Designing a minibinder against a TipAS domain

The surface our binder covers is mostly helical, with hydrophobic patches bordered by loops and charged side chains. It belongs to a TipAS antibiotic-recognition domain-containing protein from Georgenia yuyongxinii. Every structure here is computed, and every verdict on binding is a prediction from a modeled interface, not a measurement.

The target: MAREVRRPEGLLDRLATAYRGERPQEWPEELRREESDVADRMVRLAELMVAGTPPTDPAAMDAVDWYYRAANQYGGVDTAVFTALGEALAAEDDKRALFDDVVPGLAGYQREAMTAYARTRLAAGGA

The starting binder, 91 residues long: SHKWFLIKVSFFLRLLQFVPVLENFNAEALLKTAKEIIEGLKHMGAPEEIIKGFEKIRDDFKDYIKNAGDDKAQKKIAESIAKHSDKLLNL

Predicted structure:
Amino acid sequence: MAREVRRPEGLLDRLATAYRGERPQEWPEELRREESDVADRMVRLAELMVAGTPPTDPAAMDAVDWYYRAANQYGGVDTAVFTALGEALAAEDDKRALFDDVVPGLAGYQREAMTAYARTRLAAGGA
Amino acid sequence: SHKWFLIKVSFFLRLLQFVPVLENFNAEALLKTAKEIIEGLKHMGAPEEIIKGFEKIRDDFKDYIKNAGDDKAQKKIAESIAKHSDKLLNL
């Protein structure tokens, strides 16, 4: 495989490097449950992508609804903010790699699904 | 697996960059999430400078809450939060 231009070492690479293989044995229950929930949601989104489901399909938009609920639990997330959040999560470098490690192209797929969600479900509801 | 925690951290930091443009956001919910991330960072043995960066964000949310009713102070604190989250993203 061709080698890409080396990317700067970012926050997430430094965190992954800091981990030394020890289990986080005393993580709070809430963090463990959230970690499992995130994993399940990423797997679901990846399954839709691999099945060839368009990111504009209602099933793909349903799969990113948890992003909206997670973000808007803090309030103020409208169409523009949610669209920009999806773009930021798909930004280049190590941040995109977290999603694309699940399946190549997942970060872009979820960005498109989040944009479709915002345009279809947030704009229609709130105009 | 720590991949899912790192996704949570990335999601949170990216969301924090929008705090200056969020209206009526729940600062206590954001403070709670910041505390949970700090605890997770400590358990994974993250570099001290990263933990300190999140502790500064936590303290900014505490200050935001203390300044309820002072819109100018809260706006400045919200901009500080976004700046510190950007700094962490680019470490």

Each step mutates the reference, the best design so far, and is compared with it.

Step 1. With Leu30→Lys + Leu89→Arg, predicted binding is much weaker. Binder Leu30 rests on target Tyr74, while binder Leu89 only grazes target Lys95. The variant has no reliable docking position. Charge against the ring, or beside the lysine, could be responsible.

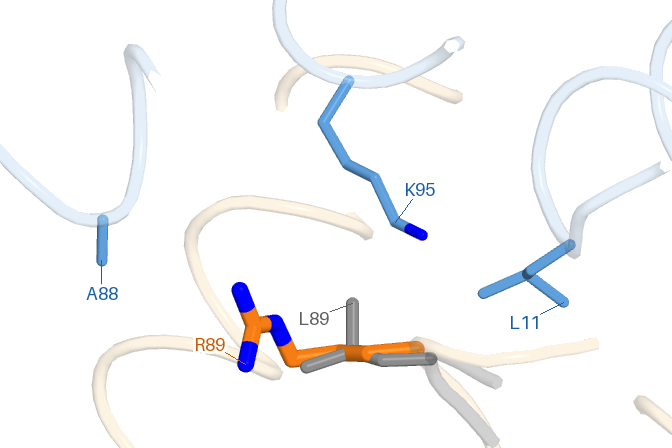
Leu89→Arg overlaid on the earlier pose near target Leu11, Ala88 and Lys95, with the old side chain gray, the new one orange and target residues blue. These views use one predicted model apiece and draw its polar contacts as dashes; only those that persist from model to model count as bonds in the text.

Step 2. Leu30→Ile leaves predicted binding about the same. Isoleucine meets target Tyr74 as leucine does, so either hydrophobic shape seems acceptable. We keep the reference.

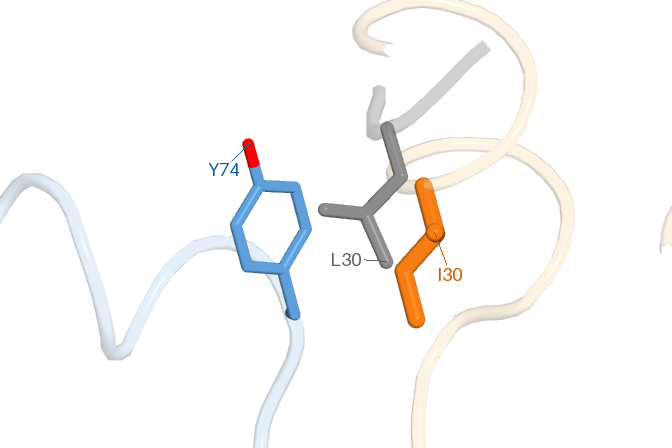
Leu30→Ile beside target Tyr74.

Step 3. Ala29→Trp is expected to make little difference. The large ring touches target Tyr74, but alanine already does, and binder Glu39 loses contact with target Pro28. We leave it aside.

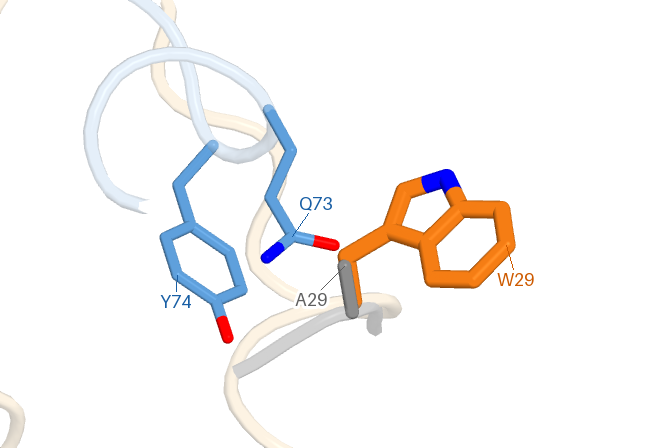
Ala29→Trp with target Gln73 and Tyr74.

Step 4. Phe11→Trp + Met44→Leu + Glu49→Asp is expected to hurt badly. In the reference, binder Phe11 nestles among target Tyr67, Ala70, Ala71 and Leu85, Met44 lies against target Leu15 and Tyr19, and Glu49 pairs with target Arg14. Each swap preserves chemical character but alters size or shape, and without a dependable model we cannot tell which matters.

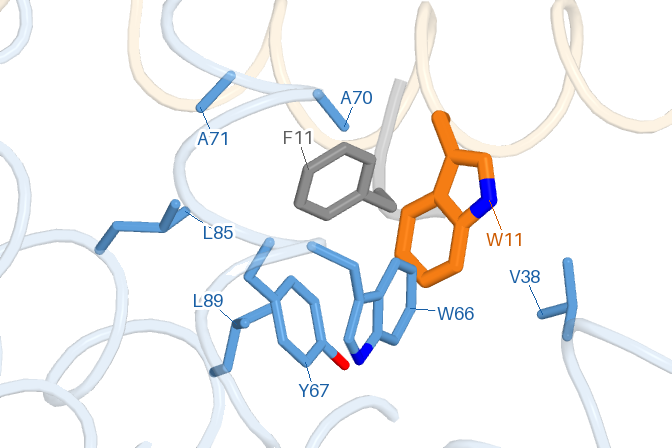
Phe11→Trp among target Tyr67, Ala70, Ala71 and Leu85.

Step 5. Trp4→Arg + His43→Phe weakens predicted binding sharply, leaving the binder's placement uncertain. Binder Trp4 covers target Glu35, Val38, Ala39, Met42 and Val102, and His43 touches target Pro28. Putting a charge on that largely nonpolar patch at position 4 is a plausible cause.

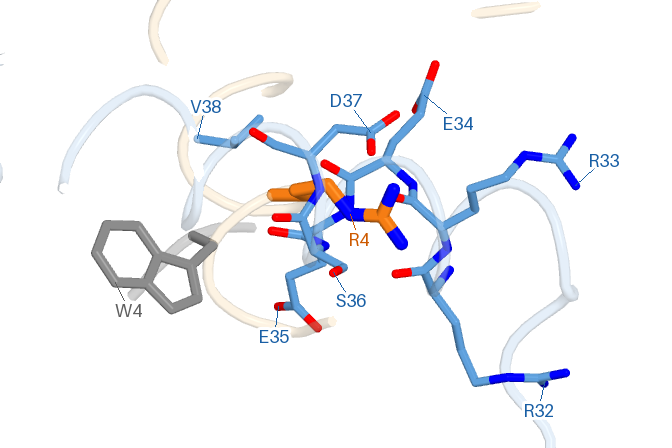
Trp4→Arg overlaid on the earlier pose near target Glu34, Glu35 and Val38.

Step 6. For Trp4→Phe + Phe11→Ile, predicted binding is far weaker, with no trustworthy complex. Both of these well-packed residues in the binder's first helix shrink, and position 11 loses its ring. Either change might leave a gap.

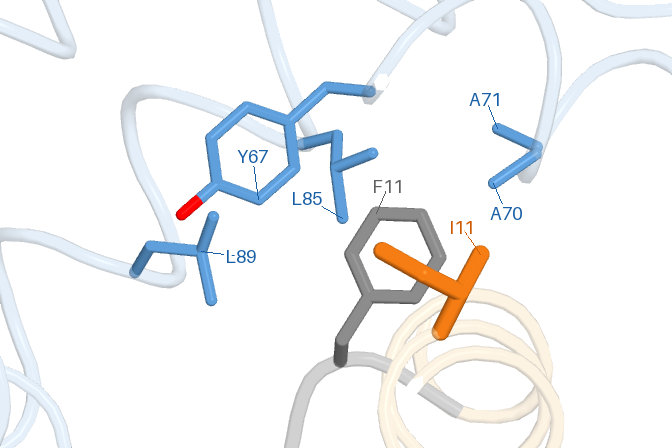
Phe11→Ile with target Tyr67, Ala70, Ala71, Leu85 and Leu89.

Step 7. Trp4→Phe + Phe11→Ile + Phe25→Ile is likewise expected to hurt greatly. Binder Phe25, in a loop, only brushes target Tyr74 and Gly75, and replacing it does not rescue the previous pair. The starting design remains our reference.

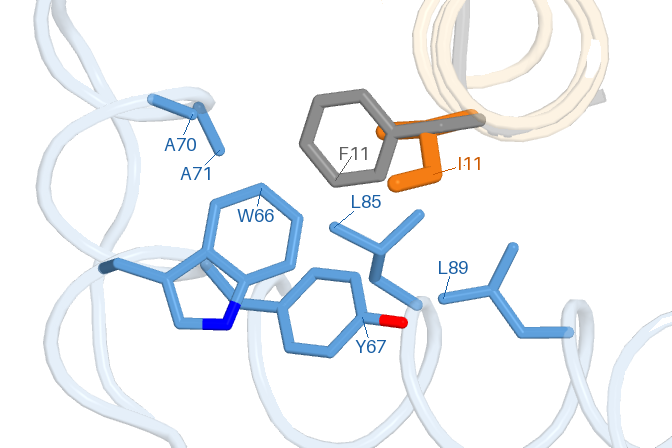
Phe11→Ile overlaid on the earlier pose near target Tyr67, Ala71 and Leu85.

Step 8. With His43→Phe alone, predicted binding is stronger, and we have a new reference. Where histidine touches target Pro28, phenylalanine lies against target Glu26 and Trp27, and a less polar ring probably suits the tryptophan. This also points to Arg4 as the trouble in step 5.

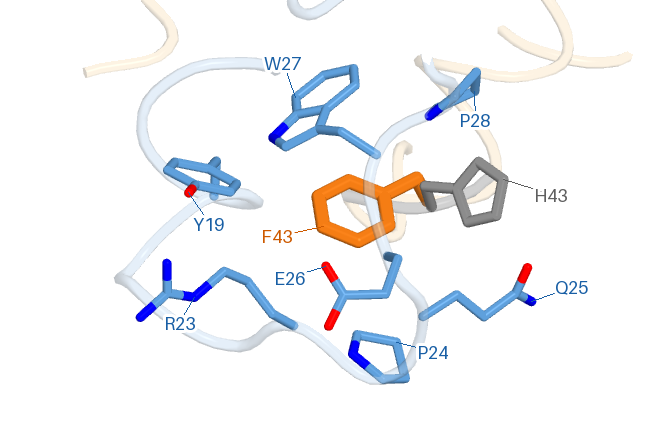
His43→Phe beside target Glu26, Trp27 and Pro28.

Step 9. Lys3→Pro + Glu49→Lys + Leu89→Ile makes predicted binding much weaker, and no convincing complex forms. Binder Lys3 hydrogen-bonds to the backbone of target Leu98, which proline cannot do. Lysine at 49 turns a salt bridge with target Arg14 into likely repulsion. Binder Leu89 hardly touches the target, so the other two are likelier suspects.

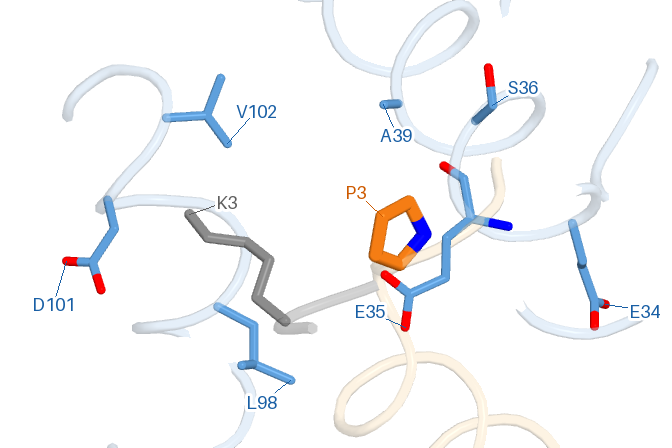
Lys3→Pro overlaid on the earlier pose near target Leu98, Asp101 and Val102.

Step 10. Leu22→Arg + Glu36→Met + Leu91→Phe brings no real change in predicted binding. Binder Arg22 adds a hydrogen bond to the backbone of target Gly76 and a salt bridge to target Asp78. Met36 replaces a like-charge encounter with target Glu34 by packing on it and Leu31, while position 91 stays marginal. These attractive contacts do not explain the flat result, and the reference stands.

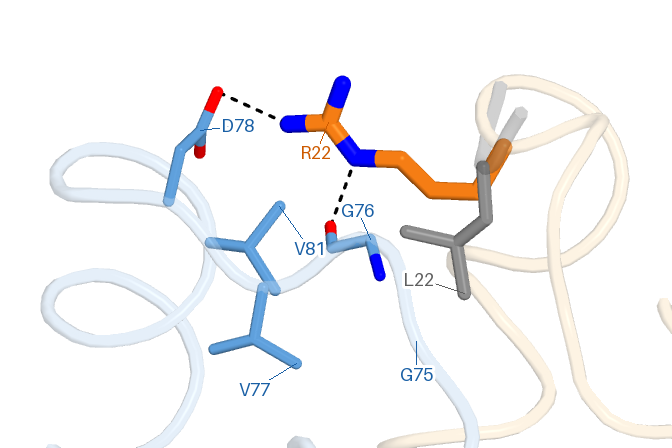
Leu22→Arg with target Gly76, Asp78 and Val81.

Step 11. Ala29→Ile + Met44→Leu is expected to hurt severely, with no reliable placement. Binder Ala29 faces target Tyr74, and Met44 contacts target Leu15 and Tyr19. Leu44 also appears in step 4, which makes it suspect, although branched isoleucine at 29 could fit poorly even where tryptophan is tolerated.

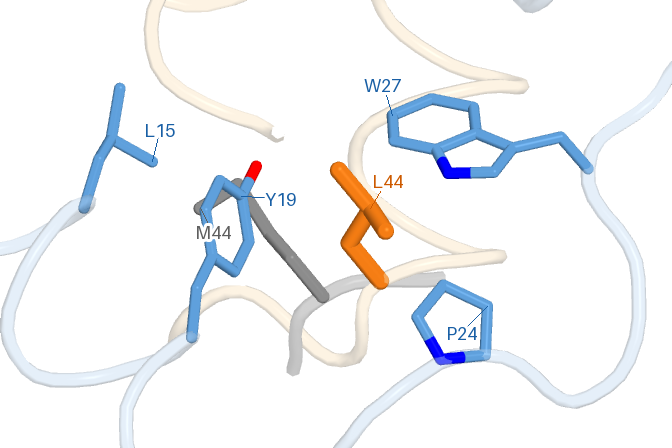
Met44→Leu near target Leu15, Tyr19 and Trp27.

Step 12. Under Lys3→Phe + Leu6→Lys + Arg14→Phe, predicted binding falls steeply. In the reference, binder Lys3 bonds to the backbone of target Leu98, Leu6 touches target Leu15 and Leu98, and binder Arg14 lies on target Ala88. The variant's position is too uncertain to apportion blame.

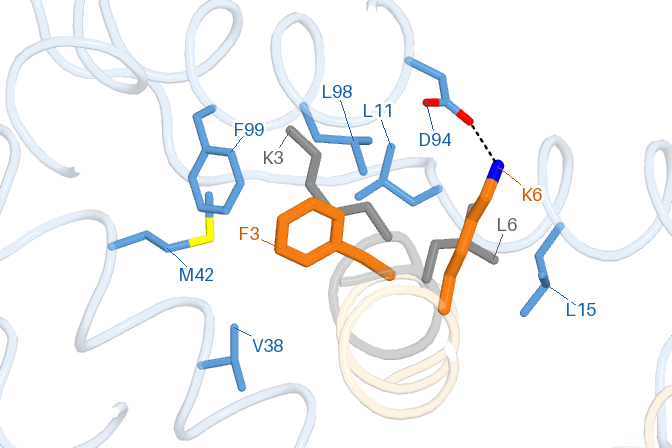
Lys3→Phe + Leu6→Lys near target Leu15, Val38, Leu98 and Phe99.

Step 13. Lys8→Arg + Met44→Arg is expected to help, and we carry both forward. Binder Arg8 keeps the salt bridge to target Glu34. Position 44 trades packing on target Leu15 and Tyr19 for packing on Trp27 and a salt bridge to Glu35. Elsewhere, binder Lys3 and Arg14 pair with target Asp101 and Glu92, respectively. Better charge matching may explain the gain, but neither mutation is tested alone.

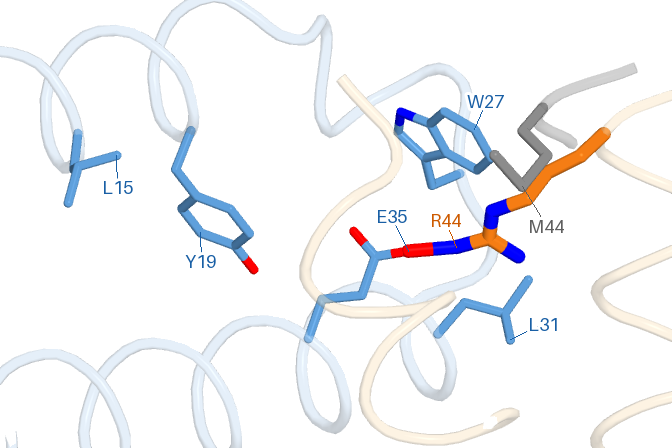
Met44→Arg with target Tyr19, Trp27 and Glu35.

Step 14. Trp4→Phe + Ser10→Ile + Pro47→Asp strengthens predicted binding and becomes the reference. Binder Phe4 holds on to target Val38, Ala39 and Met42, with a smaller footprint than tryptophan. Ile10 packs against target Leu12, Lys95 and Leu98, where serine makes only glancing contact. Asp47 forms a salt bridge to target Arg14, where proline has no lasting partner. We cannot divide the credit, but Phe4 is tolerated here, which implicates Ile11 in steps 6 and 7.

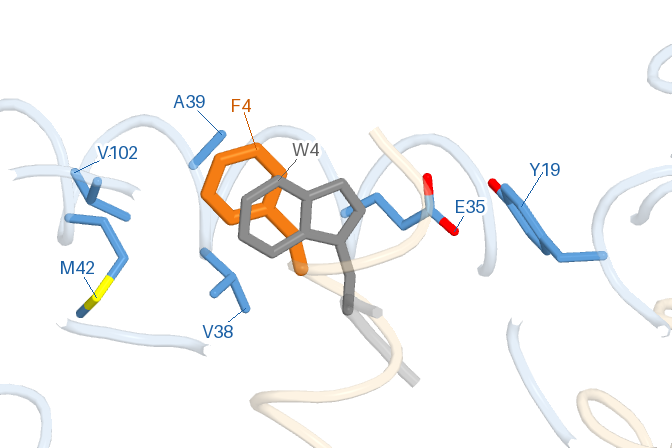
Trp4→Phe among target Val38, Ala39, Met42 and Val102.

Step 15. Predicted binding is far weaker with Leu13→Tyr + Phe25→Trp, and the complex is no longer credible. Binder Leu13 only skims target Leu11, as Phe25 does target Tyr74 and Gly75. Such faint contacts do not explain the loss; perhaps the larger rings disturb the binder's own fold.

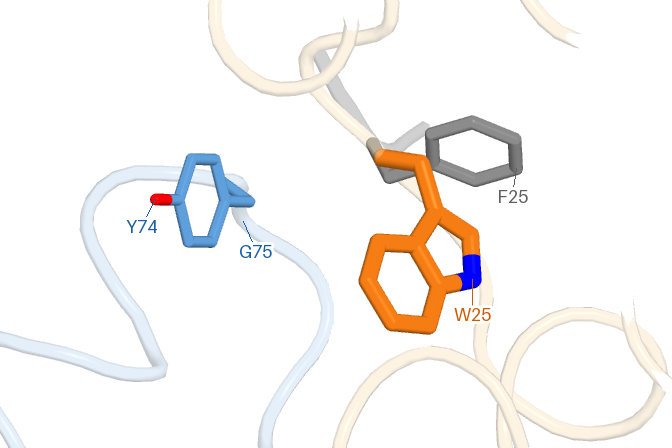
Phe25→Trp overlaid on the earlier pose beside target Tyr74 and Gly75.

Step 16. Leu6→Lys + Phe25→Leu is expected to help, and both join the reference. Binder Lys6 keeps leucine's packing on target Leu12, Leu15 and Leu98 and adds a hydrogen bond to the Leu12 backbone, plausibly using both its hydrocarbon stem and its amine. Leu25 remains peripheral, while binder His2 shifts from target Tyr19 toward Thr17 and Gly21. Neither mutation is isolated, but Lys6 now looks a less likely culprit in step 12.

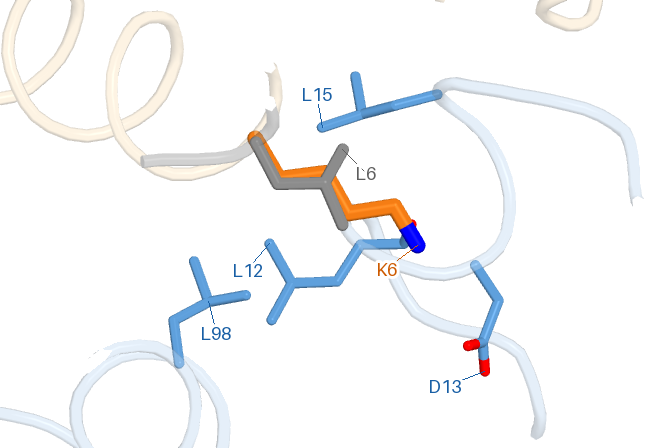
Leu6→Lys with target Leu12, Asp13, Leu15 and Leu98.

Step 17. Ile50→Tyr + Asn90→Ser leaves predicted binding roughly level, so we retain the reference. Binder position 50 gives up target Leu11 and Arg14, and position 90 loses a faint touch on target Glu92. Binder Phe12 gains contact with target Tyr74. The lost contacts seem dispensable, or else are offset.

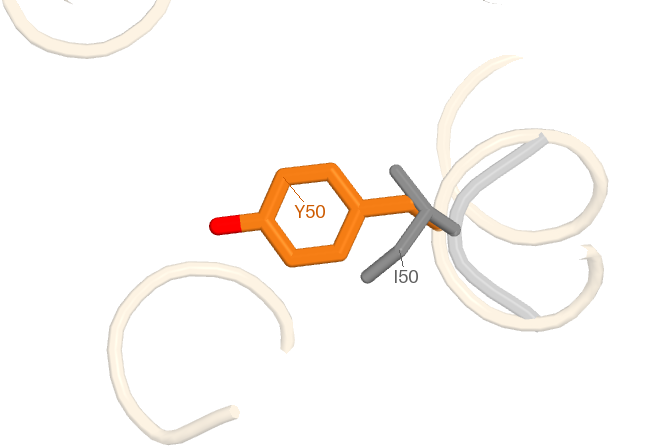
Ile50→Tyr, with the old binder overlaid on the new pose and no target residue close enough to draw.

Step 18. Ile10→Leu + Arg44→Met is expected to be about neutral and is not kept. Binder Leu10 stays on target Lys95 and exchanges Leu12 for Phe99. Met44 loses the salt bridge to target Glu35 but gains packing on Tyr19 and Trp27, so that bridge appears replaceable.

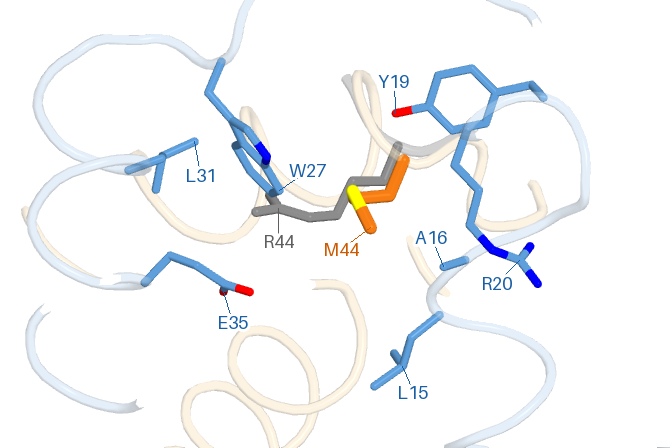
Arg44→Met near target Ala16, Tyr19, Trp27 and Glu35.

Step 19. Leu30→Lys + Phe43→Ile is expected to hurt heavily, leaving no dependable docking position. Binder Leu30 lies on target Tyr74, and Phe43 spans target Trp27, Pro28 and Leu31. Losing that ring could be costly, but Lys30, shared with step 1, may be enough by itself.

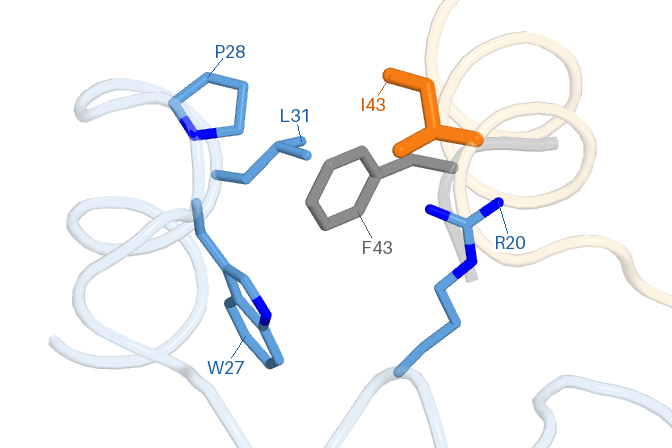
Phe43→Ile overlaid on the earlier pose near target Arg20, Trp27, Pro28 and Leu31.

The best design is therefore the one from step 16, with a confidently modeled interface and predicted binding far stronger than at the start. It carries Trp4→Phe + Leu6→Lys + Lys8→Arg + Ser10→Ile + Phe25→Leu + His43→Phe + Met44→Arg + Pro47→Asp.

Its sequence: SHKFFKIRVIFFLRLLQFVPVLENLNAEALLKTAKEIIEGLKFRGADEEIIKGFEKIRDDFKDYIKNAGDDKAQKKIAESIAKHSDKLLNL

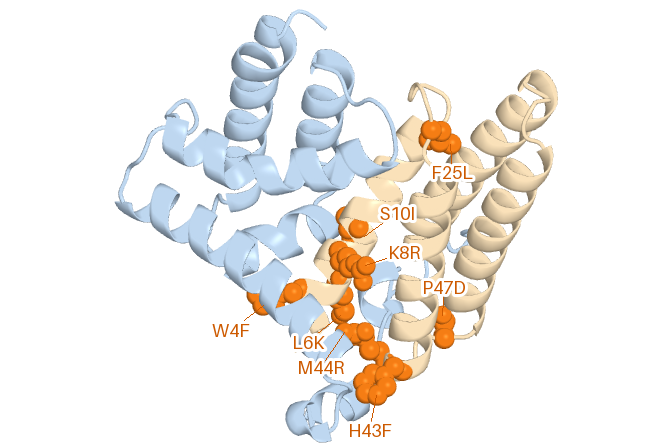
The whole final complex, with the target pale blue, the binder pale orange and side chains that differ from the start as orange spheres.

So what does this target want? The predictions favor a first helix with a hydrophobic face: an aromatic ring at binder position 4 against target Val38 and Met42, phenylalanine at 11 against target Tyr67 and Leu85, and isoleucine or leucine at 10. In the second helix, they favor leucine or isoleucine at 30 against target Tyr74, phenylalanine at 43 beside target Trp27, and a long, flexible arginine or methionine at 44.

Around that core, the best model matches charges. Basic binder residues at 3, 8 and 14 meet target Asp101, Glu34 and Glu92, respectively, acidic ones at 47 and 49 meet target Arg14, and binder Lys6 reaches the target backbone.

The predictions argue against arginine at binder position 4, lysine at 30, isoleucine or tryptophan at 11, leucine at 44, and enlarging 13 and 25 together. Those warnings all come from combined mutations, so treat each as an inference.